Changing a nanobody against an ImpA family protein

The target is a type VI secretion system ImpA family N-terminal domain-containing protein from Gammaproteobacteria, possibly just one domain of it.

Target sequence: MAGNTERLLKTGGDPRALADFTALRGELNKLAHPARPDVDWVRVEQLCLALFRQNGVELQTAVDFTLARTHTVGLAGLCEGLELLAGLVCHQWRGLWPPQTHARVALLASV

Starting nanobody, numbered sequentially along the chain: QVQLVESGGGLVQAGGSLTLSCVASGRTLSIIAMGWFRQAPGKEREFVAAIRWSDGSTNYADSVKGRFTISRDDAKNTVYLQMNSLKPEETAVYYCAAAGLLGYIDRAEDYKYWGQGTQVTVSS

Here is the predicted structure of the unmutated complex.
Amino acid sequence: MAGNTERLLKTGGDPRALADFTALRGELNKLAHPARPDVDWVRVEQLCLALFRQNGVELQTAVDFTLARTHTVGLAGLCEGLELLAGLVCHQWRGLWPPQTHARVALLASV
Amino acid sequence: QVQLVESGGGLVQAGGSLTLSCVASGRTLSIIAMGWFRQAPGKEREFVAAIRWSDGSTNYADSVKGRFTISRDDAKNTVYLQMNSLKPEETAVYYCAAAGLLGYIDRAEDYKYWGQGTQVTVSS
């Protein structure tokens, strides 16, 4: 298989105009809410998948997906998410949204 | 949780054309790419073509470039494979496949969901 280097998942651009990204942010804002409402992790996962499908992968949603898969599947989900993140860092860093290095580092540190 | 149904296979003479279709149903949000693999008797399954949902980008095996075209209908979760100038050595079972997030576009082991296959026979 040594002749093909094209990965399945391509990087996408800024997701902030997409309704699914707004919904994703809204659900995850519950984590900072003083009343500590329950997060619907299945919905978070589904929103992440929809964003990957319509936009491609960007770093905020990849981090959110890792968290959601950990809640929905446990350690196997965390492993899948970390493999995704490792691929972005090691093979797809160029052109990854957000464009600012400090933002990327902050997102990775939150994992 | 994803079902793939191929159609369009059959018998065609060398130099002829054939269009394969594949409809995805079920929990299709997990599908990042769809593609076609083929397997001739006694041979390993080989990559033919694939398309990504996010940007419509395509990849083809070298042996089919210029003769085969993969396309999609986003609203129907359907991919098509237009096969032109068919050769007898392209006789095989053609499988539709759908991929998740990880891996490479031309690696069969990175595709999670598979159709039943449709026979394409190219007579000389």

All structures and binding outcomes here are computed predictions, and none comes from an experiment.

1. Problem: Ala99, in the binder's CDR3 loop, rests against the target's Leu8. Is A99P predicted to hold the target more firmly than the starting design does? Solution: Yes, more firmly. Pro99 keeps the contact, and the binder's Ile32 now reaches Leu8 too, though its Leu29 leaves the target's Ala50. Proline restricts the backbone, so it may steady the loop in a useful shape. This candidate becomes the parent, the design on which further changes are made.

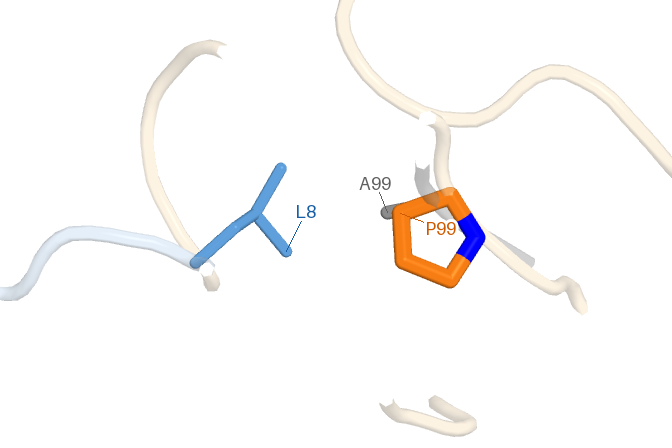
A99P beside the target's Leu8, with the old side chain gray, the new one orange and target residues blue. Here and below, any dashes link polar atoms that lie close in one sampled model; some don't hold up in repeat predictions, and the text doesn't count them.

2. Problem: In CDR3, Gly103 shares a backbone hydrogen bond with the target's Leu8, and Tyr104 lies along target residues Asn4 to Arg7. What is the expected outcome of G103L with Y104K? Solution: Binding likely improves on the parent's. Leu103 keeps the bond and adds contact with the target's Glu83 and Leu84, while Lys104 only grazes the target. Nearby, the binder's Leu101 meets the target's Glu80, and Leu102 now fills the hydrophobic patch that Leu101 held at the start. Extra nonpolar packing may explain the gain, but neither change is isolated. Both carry forward into the new parent.

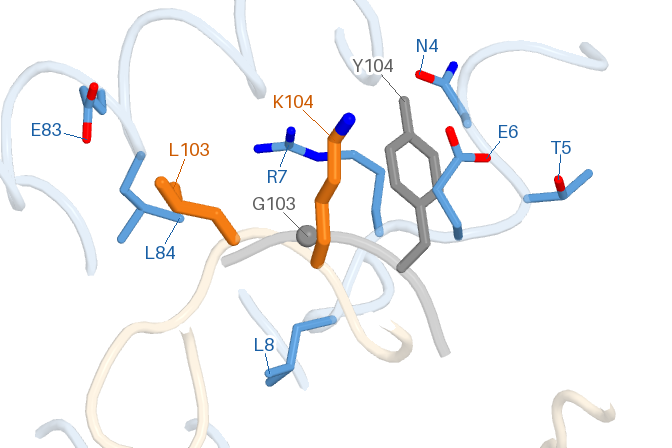
G103L and Y104K with target residues Asn4 to Leu8, Glu83 and Leu84.

3. Problem: The binder's Ile105 bonds backbone to backbone with the target's Glu6 and leans on Glu6 and Leu8. How would you describe the predicted impact of I105H on binding? Solution: Strongly negative, most likely. No reliable bound arrangement emerges. A flat, polar ring may be a poor substitute for isoleucine beside a leucine. The parent stays.

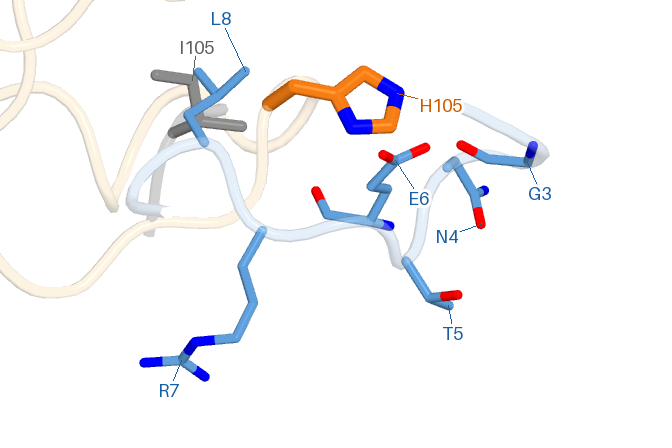
I105H next to target residues Gly3 to Leu8.

4. Problem: Ser54 in CDR2 makes a backbone hydrogen bond with the target's Arg53, and Leu103 touches the target's Leu8, Glu83 and Leu84. Is complex formation predicted to be favoured or disfavoured by S54R with L103I? Solution: Heavily disfavoured. Arg54 lies against the target's Gln54 and Asn55 without that bond, while Ile103 keeps leucine's partners. A new salt bridge from the binder's Arg107 to the target's Glu83 does not compensate. Either change could be responsible, and both are dropped.

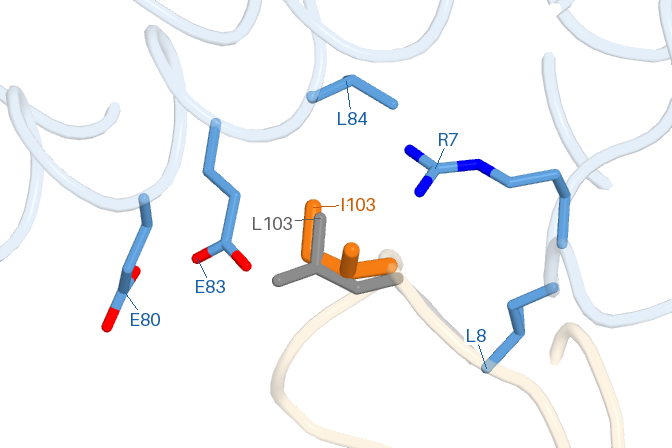
L103I among the target's Arg7, Leu8, Glu80, Glu83 and Leu84.

5. Problem: The binder's Lys104 brushes the target's Glu6 and Leu8, where Ile105 sits snugly. Would K104Y with I105H leave the modelled complex more firmly bound? Solution: No, far less firmly. Tyr104 hydrogen-bonds to the target's Arg7, His105 bonds to its Glu6, and the binder's Arg52 regains a salt bridge to Glu6. These attractive contacts do not explain the loss, although I105H is already costly alone. The parent is unchanged.

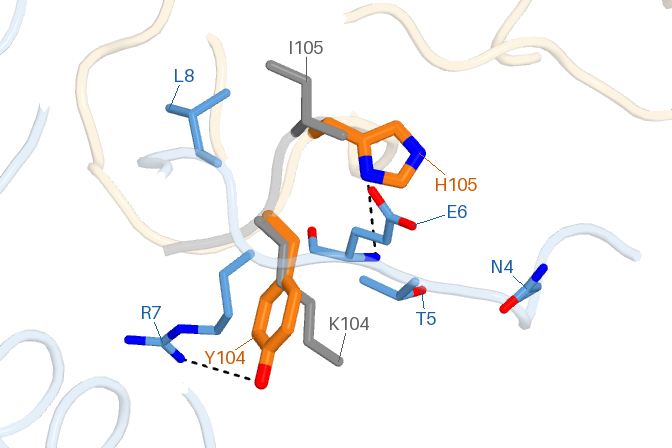
K104Y and I105H along target residues Asn4 to Leu8.

6. Problem: The binder's Pro99 and Leu103 both meet the target's Leu8, and Leu103 also reaches Glu83 and Leu84. What binding outcome is expected from P99I with L103W? Solution: Likely severe impairment, with no dependable placement on the target. Both side chains grow and proline's restraint disappears, so crowding or a looser loop is plausible. The two effects cannot be separated, and neither change is kept.

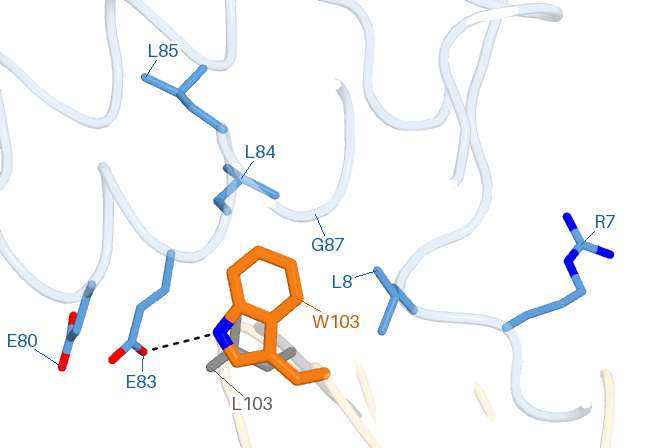
L103W near the target's Leu8, Glu80, Glu83 and Leu84.

7. Problem: Gly100 in CDR3 has no lasting contact with the target, and Lys104 only skims its Glu6 and Leu8. What is the predicted impact of G100Y with K104Y? Solution: Very negative, most likely. Tyr100 hydrogen-bonds to the target's Arg69 and Tyr104 to its Arg7, but the binder's Leu103 loses the target's Leu84, and its Asn59 loses a bond to the Thr5 backbone. The rings may win their contacts by displacing useful ones. The parent stands.

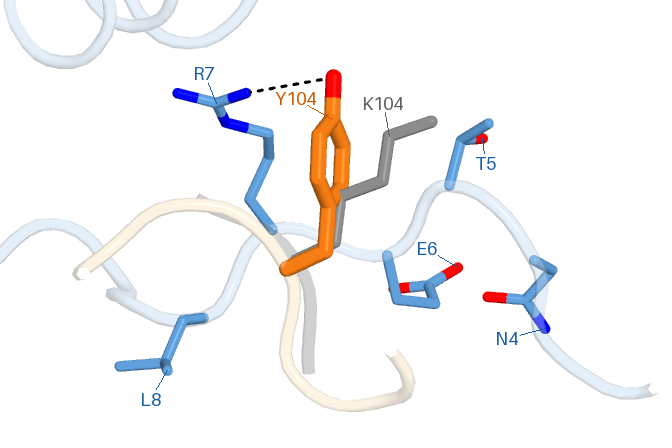
K104Y beside target residues Asn4 to Leu8.

8. Problem: Trp53 in the binder's CDR2 lies against the target's Arg53. Does the prediction favour or disfavour complex formation with W53R? Solution: It strongly disfavours it, and yields no trustworthy complex. An aromatic ring is a good partner for arginine, whereas a second arginine probably brings repulsion. Trp53 stays.

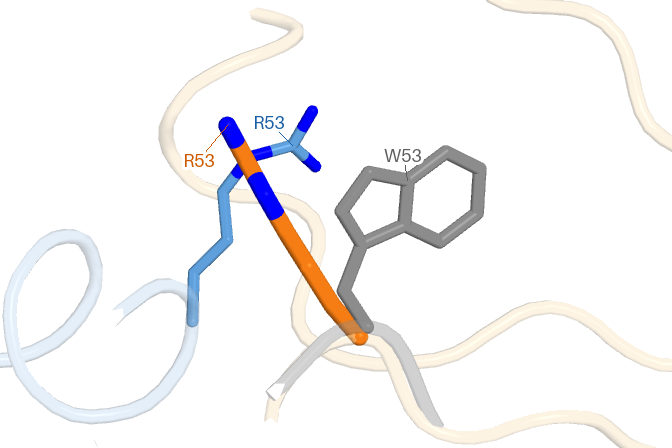
W53R laid onto the parent's pose beside the target's Arg53.

9. Problem: The binder's Gly100 makes no consistent target contact. Is G100Y alone expected to grip the target more firmly? Solution: No, less firmly. Tyr100 rests on the target's Arg69 and hydrogen-bonds to it, so the loss may instead reflect a need for glycine's flexibility or small size. The drop is milder than in candidate 7, suggesting that K104Y adds to the damage there. Gly100 is retained.

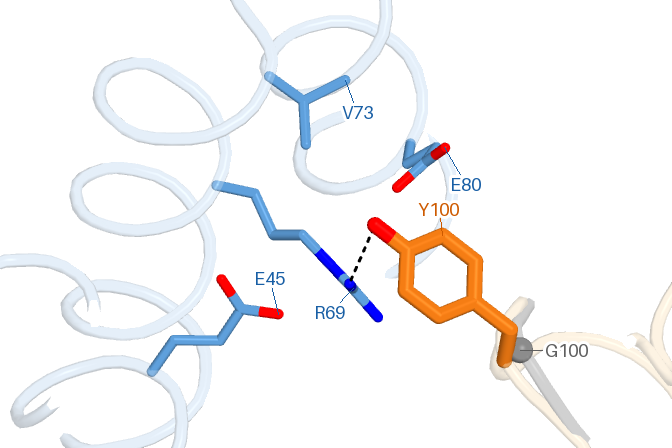
G100Y with the target's Glu45, Arg69, Val73 and Glu80.

10. Problem: The binder's Gly100 stays mostly clear of the target, while Ile105 holds the target's Glu6 and Leu8. How is G100Y with I105H expected to compare with the parent? Solution: Binding is likely much impaired, and no convincing pose appears. Each change is unfavourable alone, and nothing suggests that one offsets the other. Both are set aside.

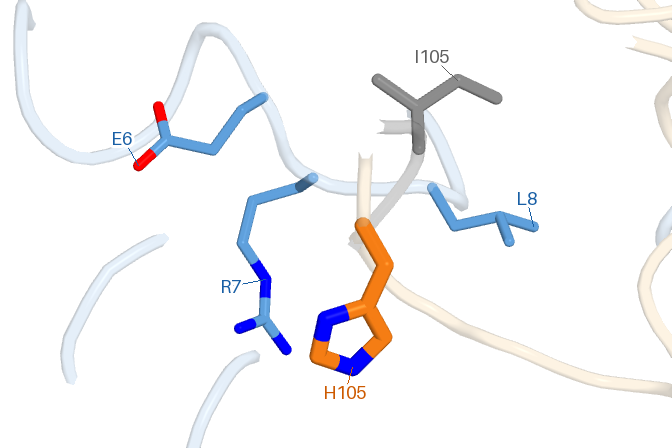
I105H laid onto the parent's pose, with the target's Glu6, Arg7 and Leu8.

11. Problem: Ile32 in CDR1 nestles among the target's Leu8, Leu9, Phe52 and Arg53, and Ile105 contacts its Glu6 and Leu8. How would you describe the computed effect of I32L with I105H? Solution: Sharply negative, most likely. The binder shifts, both positions lose the target's Leu8, and His105 touches only Thr5. The binder's Arg52 also loses its bond to the Leu8 backbone, so the hold on this stretch seems to loosen. With I105H present, I32L cannot be judged separately. The parent remains.

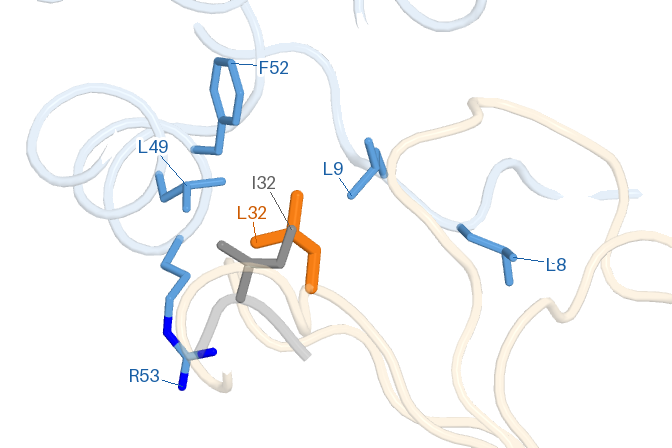
I32L among the target's Leu8, Leu9, Leu49, Phe52 and Arg53.

12. Problem: The binder's Ser54 pairs through its backbone with the target's Arg53. Is complex formation expected to be favoured or disfavoured by S54R alone? Solution: Strongly disfavoured. Arg54 keeps the bond this time and touches the target's Gln54 and Asn55, so a broken bond is not the general explanation. A long, positive side chain may be unwelcome near the target's Lys10 and Arg53. This change could account for candidate 4 by itself, and it is discarded.

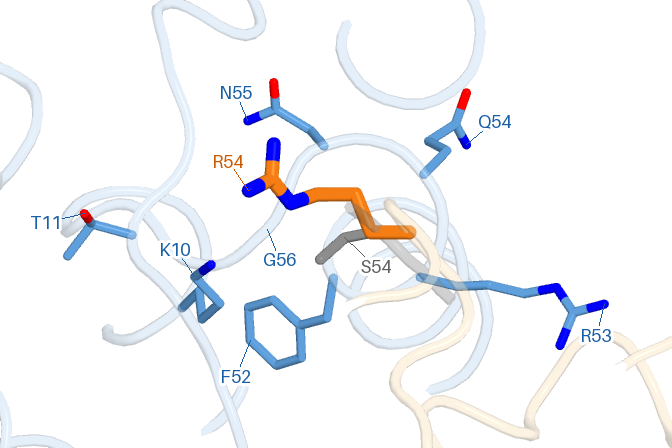
S54R with the target's Lys10 and residues Phe52 to Gly56.

13. Problem: The binder's Pro99 sits against the target's Leu8. Would P99W give a firmer predicted hold? Solution: No, a far weaker one, with no credible docked arrangement. Alanine and proline both fit here, while the candidates with isoleucine or tryptophan fare badly, which suggests that space is tight. Pro99 stays.

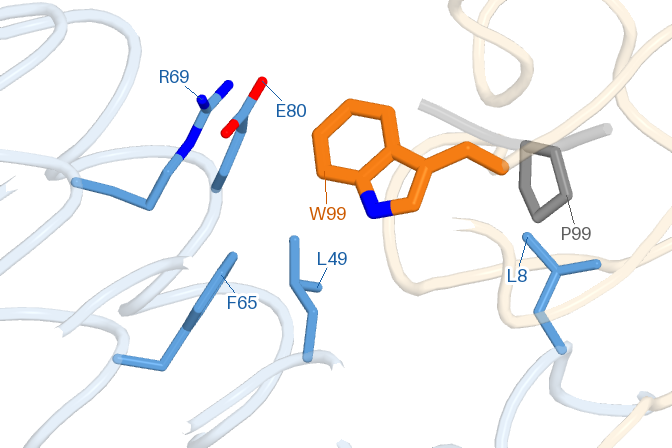
P99W with the target's Leu8, Leu49, Phe65, Arg69 and Glu80.

14. Problem: Leu102 in CDR3 fills the patch formed by the target's Leu9, Leu49, Phe52 and Phe65. What outcome is expected for L102V? Solution: Binding is likely far poorer than the parent's. Val102 makes only glancing contact with the target's Leu8 and Leu9. Valine is hydrophobic too, but appears too short to reach into the patch. Leu102 is kept.

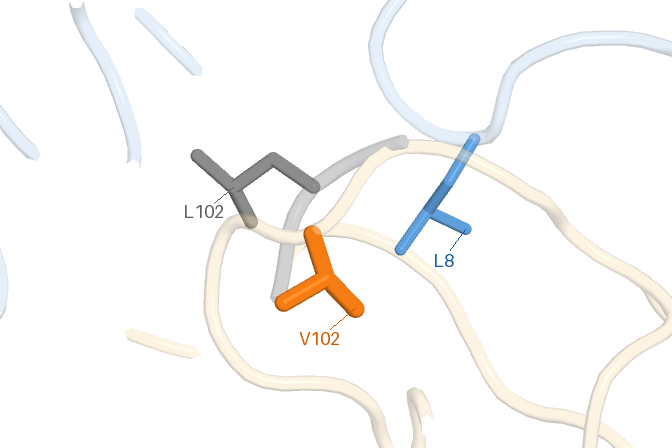
L102V near the target's Leu8, with the parent laid onto the candidate's pose.

15. Problem: Arg52 in CDR2 hydrogen-bonds to the backbone of the target's Arg7 and Leu8, and lies against its like-charged Lys10. What is the predicted impact of R52P? Solution: Deeply negative, most likely, and the binder finds no well-defined position. Proline removes the charge clash, but it cannot donate those bonds and may distort CDR2. The parent keeps Arg52.

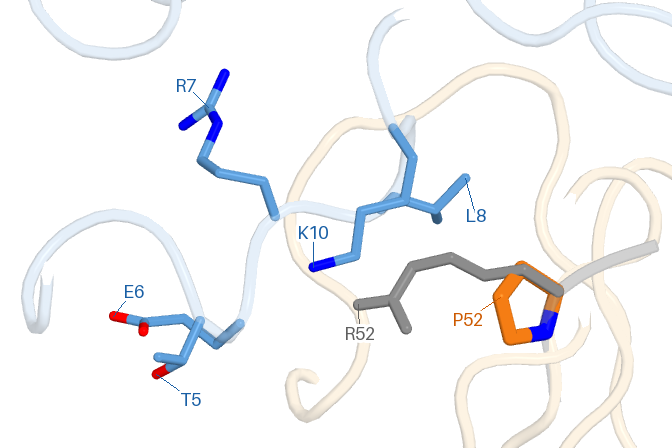
R52P laid onto the parent's pose, with the target's Thr5 to Leu8 and Lys10.

16. Problem: The binder's Leu103 bonds to the backbone of the target's Leu8 and touches Glu83 and Leu84. Is the modelled complex favoured or disfavoured by L103V? Solution: Greatly disfavoured. Val103 keeps the bond and the Glu83 contact but falls short of Leu84. Since glycine serves here in earlier designs, reach may not be the whole story; branching close to the backbone may also strain the loop. Leu103 stays.

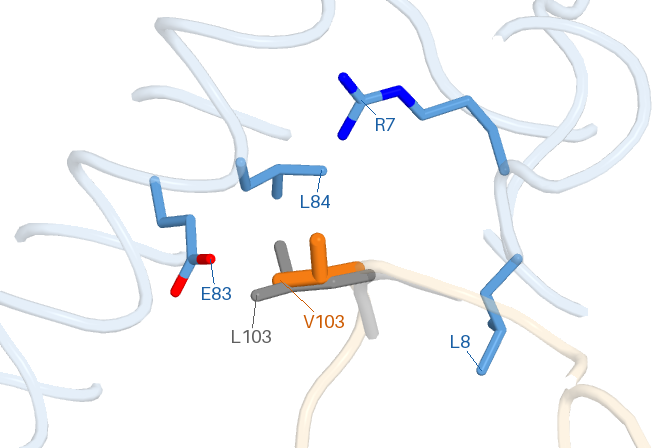
L103V with the target's Arg7, Leu8, Glu83 and Leu84.

The best design overall is candidate 2, which carries A99P, G103L and Y104K. It is predicted to bind far better than the starting nanobody, with a confidently modelled interface.

Its sequence: QVQLVESGGGLVQAGGSLTLSCVASGRTLSIIAMGWFRQAPGKEREFVAAIRWSDGSTNYADSVKGRFTISRDDAKNTVYLQMNSLKPEETAVYYCAAPGLLLKIDRAEDYKYWGQGTQVTVSS

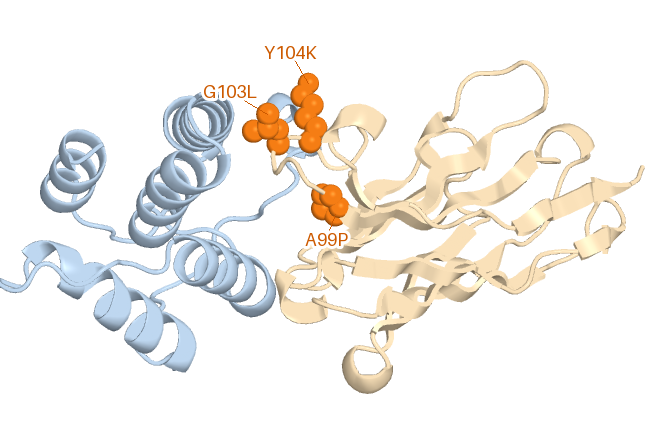
The whole final complex, with the target pale blue, the binder pale orange and side chains that differ from the start as orange spheres.

What does this target want? The predictions favour a binder that grips the backbone of the target's Thr5 to Leu8, using the main chain at binder positions 103 and 105 together with Arg52 and Asn59. They also favour nonpolar side chains of the right shape: compact proline at 99 and isoleucine at 105 against the target's Leu8, leucine at 102 in the patch of Leu9, Leu49, Phe52 and Phe65, and leucine at 103 reaching Leu84. The binder's Ile32 bridges the target's Leu8 and Phe52, while its Trp53 and several hydrogen bonds hold the target's Arg53. Glycine is preferred to tyrosine at 100, and so, less certainly, is lysine at 104.

The changes to avoid, on these predictions, are arginine at binder position 53 or 54, proline at 52, bulk at 99, valine at 102 or 103, and histidine at 105. Added hydrogen bonds and salt bridges are a poor guide here, since several candidates gain them and are still predicted to bind worse.